# Side-chain replacements in a nanobody against an HNH motif protein

The target is the HNH endonuclease signature motif containing protein from Mammaliicoccus sciuri, or possibly one domain of it.

Target sequence: MLKKIYESKCNEYFVSELGEVLSINKKNKNIKKLKASPDRYGYMKVNINEKTMKVHRLVANAFIDNRENKEQVNHLNGIKSDNRVSNLEWCTRAENTIHAYENGLNKSVKTASRKLSYEEAQEIRKLYKNSDITQRELSKKYKVSLSSINFIIKNKKYKAA

Starting nanobody, numbered sequentially rather than by an antibody scheme: QVQLVESGGGLVQPGGRLRLSCAASGFTGEILAVQWYRQSPGTERELVAAISLLLGSTDYGDSVKGRFTISRDNAKTTVYLEMNSLKPEDTATYYCSATDIYGRYWGRGTQVTVSS

Backbone model:
């Protein structure tokens, strides 16, 4: 699937569901695949008519409904060069911050002895909310520090979506 | 295997008509554009006509505007070049070219000769 994203005097520009950006010359219909490069933060960019545009935003604008007018586009697997439409979602800043925290928990929430997984962090929040279990009991159950438990429970910015 | 097969060339008198066909097969992706080029001995290959299969838009070389028409079938597997009011200077080997997202492909060509 290709959708038109921009038009200049000489060219029309398209994006694919795979994150490929093309130009089509209006006169001879020649097709050129634009080279994408990473920015400082790893987001892929292309130059269209002397303007820098972010590939993930081009894909999301073209293929993903944004009825709620969310301002950011998130990479579901955390790989900023993977701009397939299946890996993108519109999100708010708050939702994106929660996703980044949850990915950090899957990689490492370090204590003296072990890391918590994303699933374990969600279990901790659910158990604390839905029962009378204490933070100290959670610390023992999951074999992590009391401060790690308190961080997970107190940090409203990292709530599950 | 990607293949483009031109047909419909031949010998015709000045003022005559021909219809060239470019049949495409073996493409794994969607064909996005098709062009006709021509080349006479001792000259560079010249763009004759182009069609975007994505947009349906067409364009023509200046020497053939108003005389030639590029079109496609509904299945987008065959592209045609209708050539009217043919002139001796239209004598050339005519090549079709097709582009998908992976690359550009060429046919072997078909000869058009316009002579008394």

All structures and changes in binding described here are computed predictions, not measurements.

1. What happens when the binder takes Q35Y in CDR1? The design ranks worse, so the starting nanobody remains the incumbent, the best design so far. Gln35 hydrogen bonds to the backbone of the target's Asn28 and Lys29, whereas the tyrosine variant cannot be placed on the target with confidence. A rigid ring probably cannot reproduce the bonds made by the slimmer, more flexible glutamine.

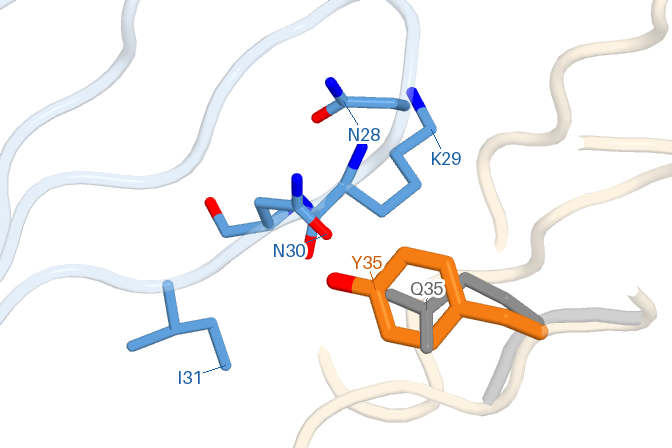
Q35Y laid onto the earlier design's pose, with the old side chain in gray, the new one in orange and target residues Asn28 to Ile31 in blue. Only one of the repeated predictions is pictured each time, with dashes for its possible hydrogen bonds; only those that persist from model to model count as bonds in the text.

2. How does T99H, in the binder's CDR3, fare? The predicted effect is positive, and His99 is carried forward in a new incumbent. Thr99 rests against the target's Ile31, while histidine keeps that contact and also reaches Asn30. Its flat, partly polar ring plausibly suits a spot where a polar and a hydrophobic residue lie side by side.

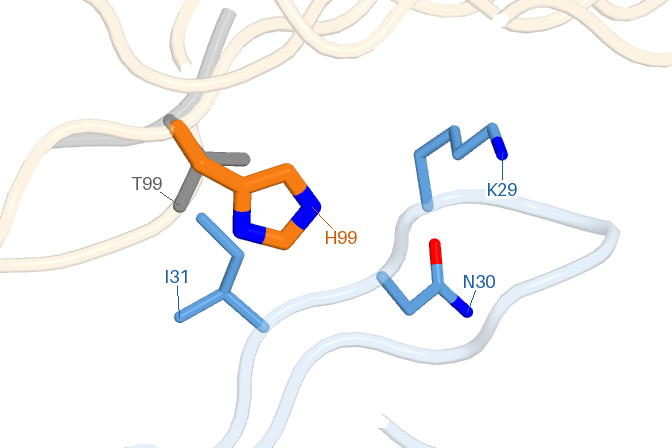
T99H beside the target's Lys29, Asn30 and Ile31.

3. What about A50Y in CDR2? It ranks far worse and is dropped. The binder's Ala50 sets its methyl group against the target's Asn28 and Lys29, and with tyrosine no reliable arrangement of the complex emerges. The likely reading is that this close fit cannot accommodate a ring.

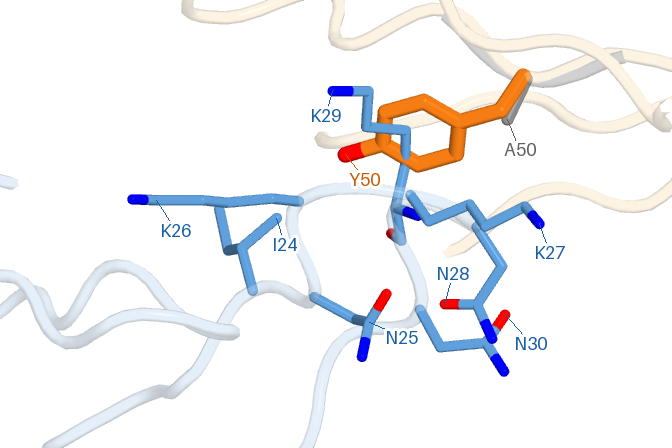
A50Y laid onto the earlier design's pose, with target residues Ile24 to Asn30.

4. What does adding a hydroxyl through A33S in CDR1 do? This design ranks better, so Ser33 joins His99 in the incumbent. The binder's Ala33 simply lies against the target's Lys29. Serine preserves the contact and adds a hydrogen bond to that lysine's backbone, which probably explains the gain, since it costs very little extra volume.

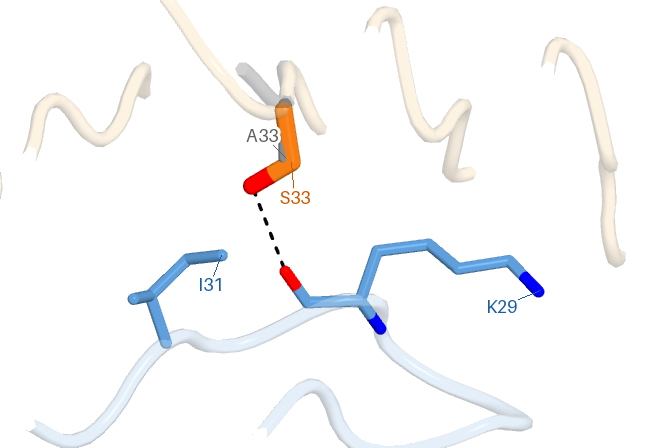
A33S with the target's Lys29 and Ile31.

5. Where does S57T, in CDR2, leave the design? It ranks about the same, and the incumbent keeps Ser57. Serine and threonine at this binder position both hydrogen bond to the target's Lys29. They share a hydroxyl, and threonine's extra methyl group appears to contribute little.

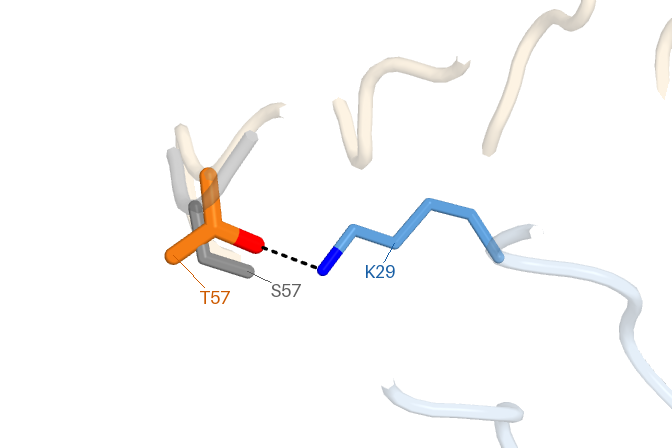
S57T next to the target's Lys29.

6. What follows from giving the binder A50R? The predicted effect is strongly negative, and alanine stays. Its contacts with the target's Asn28 and Lys29 give way to a complex too uncertain to interpret. Arginine is long and positively charged, so crowding and repulsion from this lysine-rich stretch of the target are both plausible causes.

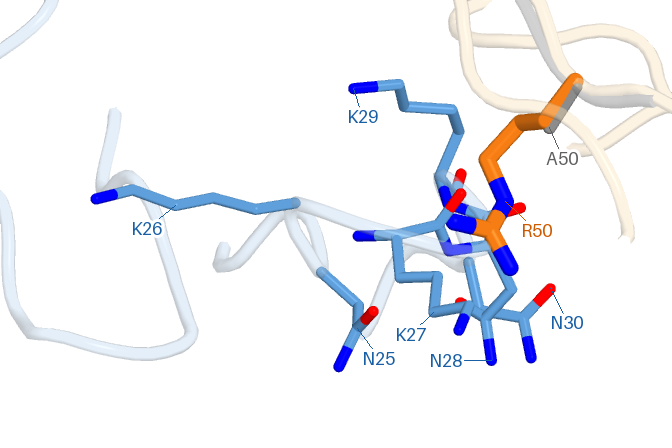
A50R laid onto the earlier design's pose, with target residues Asn25 to Asn30.

7. How does T58L in CDR2 compare with the incumbent? It ranks worse and is set aside. The binder's Thr58 only grazes the target's Lys29, and leucine does the same. The contacts do not explain the loss.

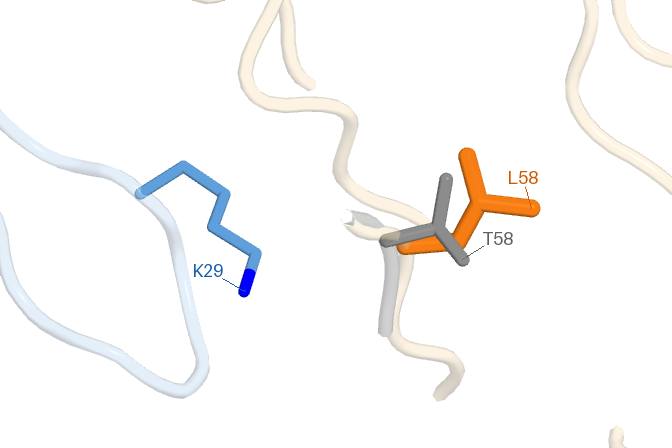
T58L with the target's Lys29.

8. What is the effect of removing a charge from CDR3 with R104Q? The prediction is essentially neutral, and Arg104 is retained. In the incumbent this binder arginine makes only glancing contact with the target's Asn30, as does glutamine, so the charge seems dispensable. Elsewhere, the binder's framework Leu47 picks up a contact with the target's Lys27, without evident net benefit.

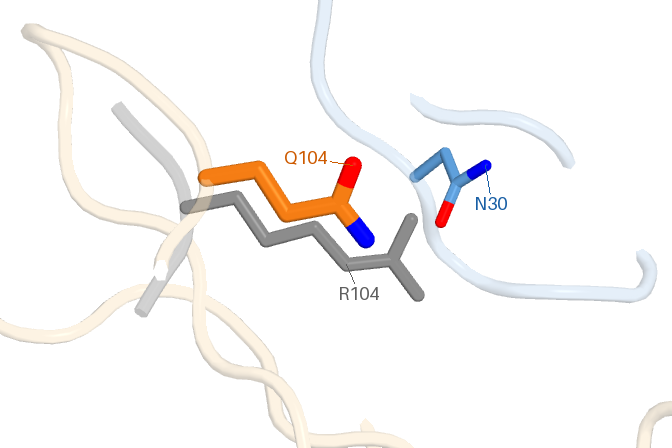
R104Q near the target's Asn30.

9. And what of R104W at the same binder position? Here the predicted effect is negative, leaving the incumbent unchanged. Tryptophan settles against the target's Asn30, which arginine hardly reaches, so the contacts alone do not account for the result. A large hydrophobic ring may be a poor partner for a small polar amide, and more contact need not mean a better design.

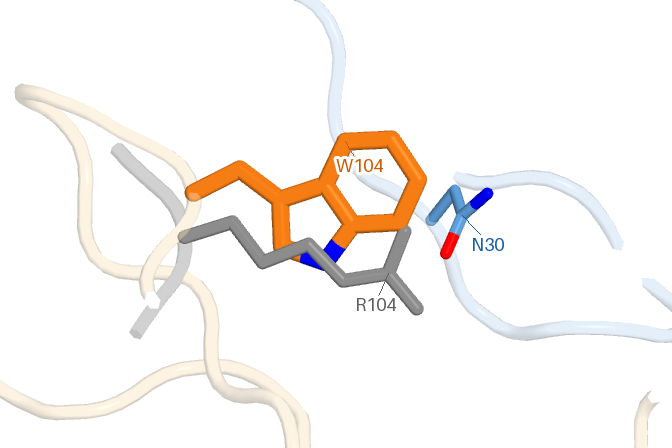
R104W near the target's Asn30.

10. What comes of shortening a CDR2 side chain with L54V? The ranking hardly moves, and Leu54 stays in the binder. Leucine lies against the target's Leu2 and Phe14, while valine keeps Phe14 and trades Leu2 for Ile24. One hydrophobic contact apparently makes up for another on these target strands.

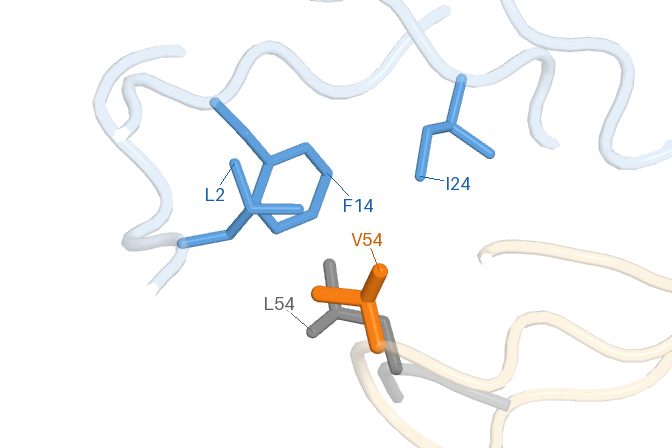
L54V among the target's Leu2, Phe14 and Ile24.

11. How does that binder position respond to L54K? The variant ranks far worse and is discarded. Lysine still touches the target's Leu2, but it loses Phe14, which both leucine and valine reach. This suggests that the patch wants a nonpolar partner, as it offers little to compensate a charged group for the water it would shed.

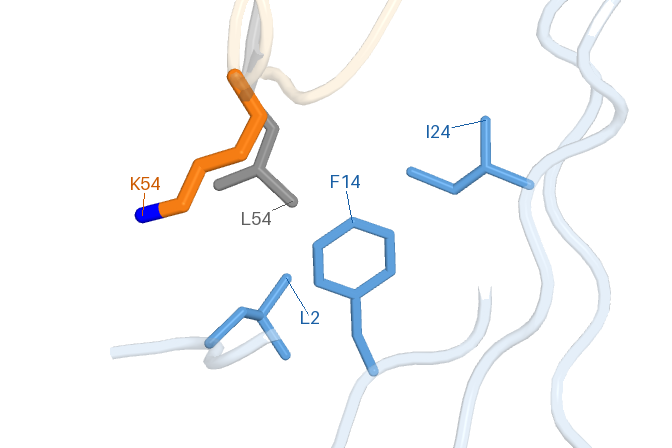
L54K among the target's Leu2, Phe14 and Ile24.

12. What if the binder exchanges one polar side chain for another, with S33N? The predicted effect is large and negative, so Ser33 remains. Serine touches the target's Lys29 and bonds to its backbone, but the asparagine variant yields no trustworthy placement. Since alanine also fits here, the position probably requires a small residue, and the ability to hydrogen bond is not enough.

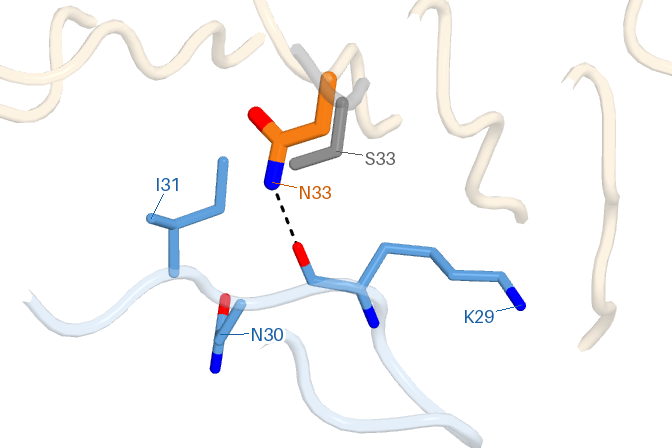
S33N with the target's Lys29, Asn30 and Ile31.

13. Where does S52V, in CDR2, rank? Far worse than the incumbent, which stands. The binder's Ser52 just brushes the target's Lys29, whereas valine presses against both Ile24 and Lys29. Meanwhile, the binder's Leu54 loses the target's Leu2 and Phe14, and the binder's Ser57 loses its hydrogen bond to Lys29. The branched side chain seems to gain its contacts by displacing the rest of the loop.

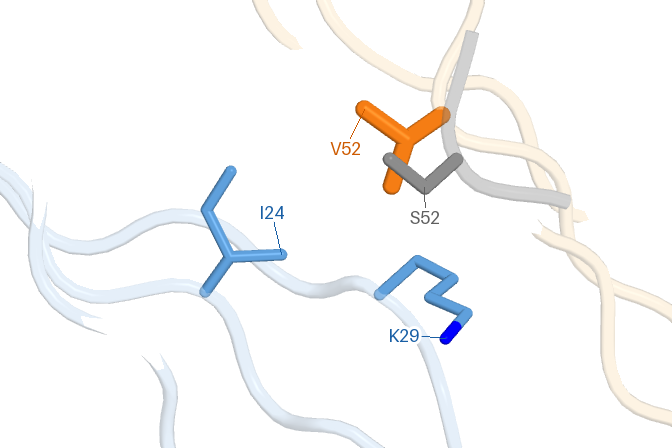
S52V beside the target's Ile24 and Lys29.

14. What does an aromatic ring in CDR1, through L32F, bring? It has a strongly negative predicted effect and is not kept. The binder's Leu32 contacts the target's Leu2 and Ile31, and phenylalanine holds both while adding Leu22. However, the binder's Leu54 comes away from the target's Phe14. The larger ring may alter how the neighbouring loop sits on the same hydrophobic surface.

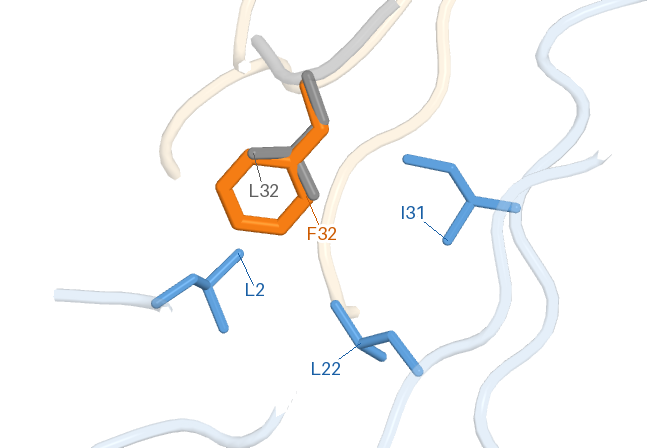
L32F with the target's Leu2, Leu22 and Ile31.

15. How does the design fare with L53E in CDR2? It ranks better, and Glu53 enters the incumbent alongside Ser33 and His99. Neither leucine nor glutamate makes lasting contact with the target here. The gains appear elsewhere: the binder's framework Tyr37 hydrogen bonds to the target's Asn30, and the binder's Ser52 and Leu55 rest against the target's Lys29 and Glu12, respectively. The effect is presumably indirect, perhaps through a shift in the loop or a longer-range attraction to the lysine-rich target.

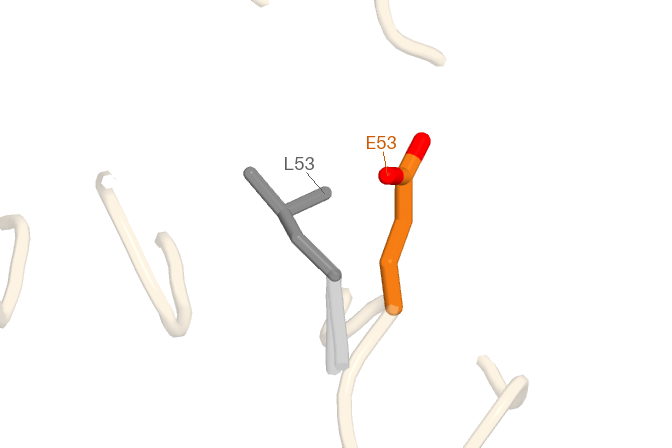
L53E, with no target residue close enough to be drawn.

16. What happens with A50S, which adds a single oxygen to the binder? The design ranks far worse, and Ala50 is again retained. Where alanine nestles against the target's Asn28 and Lys29, serine leaves the position of the binder in doubt. Bulk alone is an unconvincing explanation for so small a change. Taken with tyrosine and arginine, the trial suggests a site that needs a side chain both tiny and nonpolar.

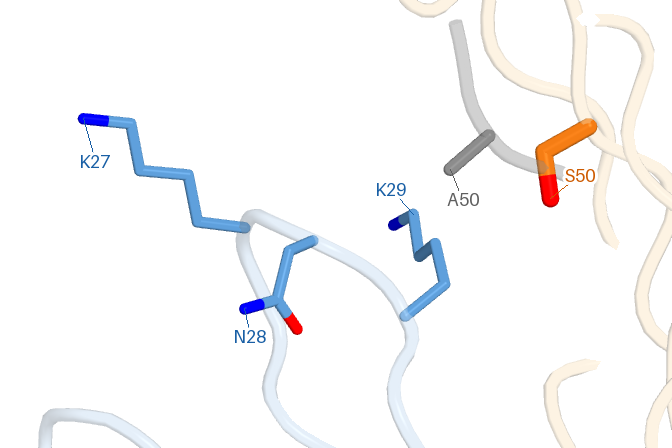
A50S with the target's Lys27, Asn28 and Lys29.

17. What does an acidic residue do in CDR3, as I101D? Its predicted effect is sharply negative, and the incumbent holds. The binder's Ile101 lies against the target's Glu20 and Leu22, while aspartate gives no dependable model of the complex. It probably forfeits the hydrophobic contact with Leu22 and brings a like charge close to Glu20.

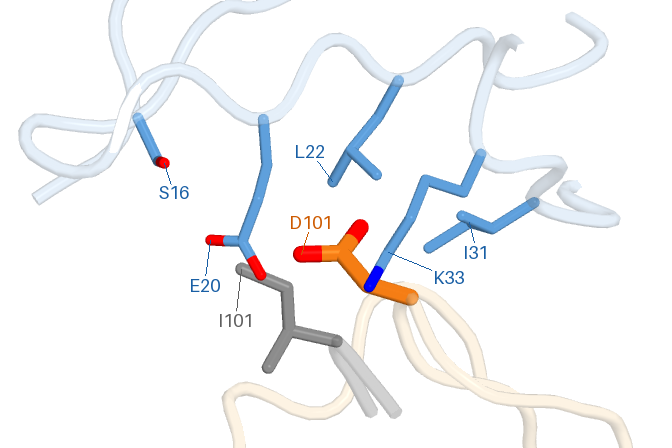
I101D laid onto the earlier design's pose, with the target's Ser16, Glu20, Leu22, Ile31 and Lys33.

18. How does S52I in CDR2 turn out? This replacement ranks far worse and is not adopted. In the incumbent, the binder's Ser52 now sits against the target's Lys29, and with isoleucine the docking becomes uncertain. As with valine, a branched hydrophobic side chain seems to be more than this part of the loop can accommodate.

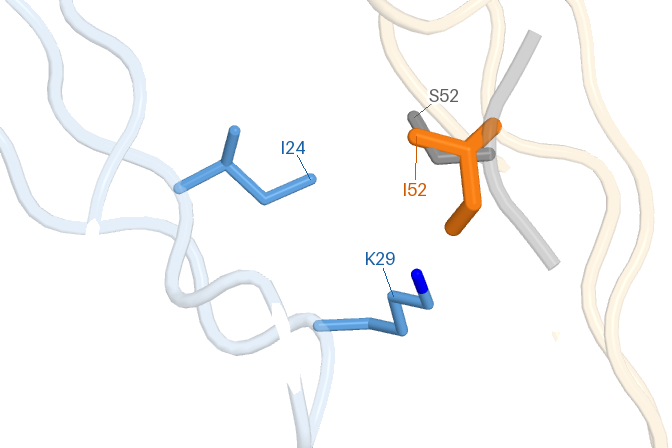
S52I beside the target's Ile24 and Lys29.

The best design overall carries A33S/L53E/T99H. It ranks far better than the starting nanobody, and its interface is predicted with moderate confidence.

Final sequence: QVQLVESGGGLVQPGGRLRLSCAASGFTGEILSVQWYRQSPGTERELVAAISELLGSTDYGDSVKGRFTISRDNAKTTVYLEMNSLKPEDTATYYCSAHDIYGRYWGRGTQVTVSS

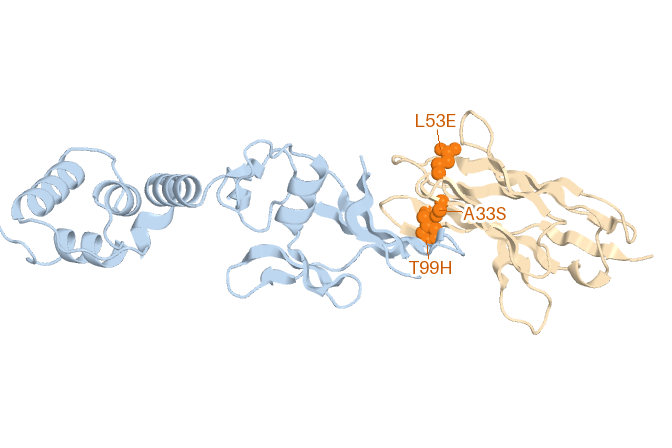
The whole final complex, with the target in pale blue, the binder in pale orange and the side chains of A33S/L53E/T99H as orange spheres.

What, then, does this target want from a binder? Around its stretch from Lys27 to Asn30, the predictions favor a close fit rich in hydrogen bonds. The binder's Ser33 and Gln35 bond to the target backbone, a serine or threonine at binder position 57 bonds to Lys29, and the binder's Tyr37 bonds to Asn30. The binder's Asp59 forms a salt bridge with Lys27, although no trial tests its importance or that of Tyr37. Small residues are preferred against this stretch, with alanine at binder position 50 and serine at 33 and 52.

On the neighbouring strands, the predictions favor aliphatic side chains at binder positions 32, 54 and 101, covering the target's Leu2, Phe14, Leu22 and Ile31. They also favor histidine at binder position 99, spanning the target's Asn30 and Ile31, and glutamate over leucine at binder position 53, outside direct contact.

In the binder, they argue against extra bulk at 32, 33, 35, 50 and 52, even a hydroxyl at 50, lysine at 54, aspartate at 101, leucine at 58 and tryptophan at 104. A new contact is unlikely to improve predicted binding if making it pulls the binder's Leu54 away from the target's Phe14.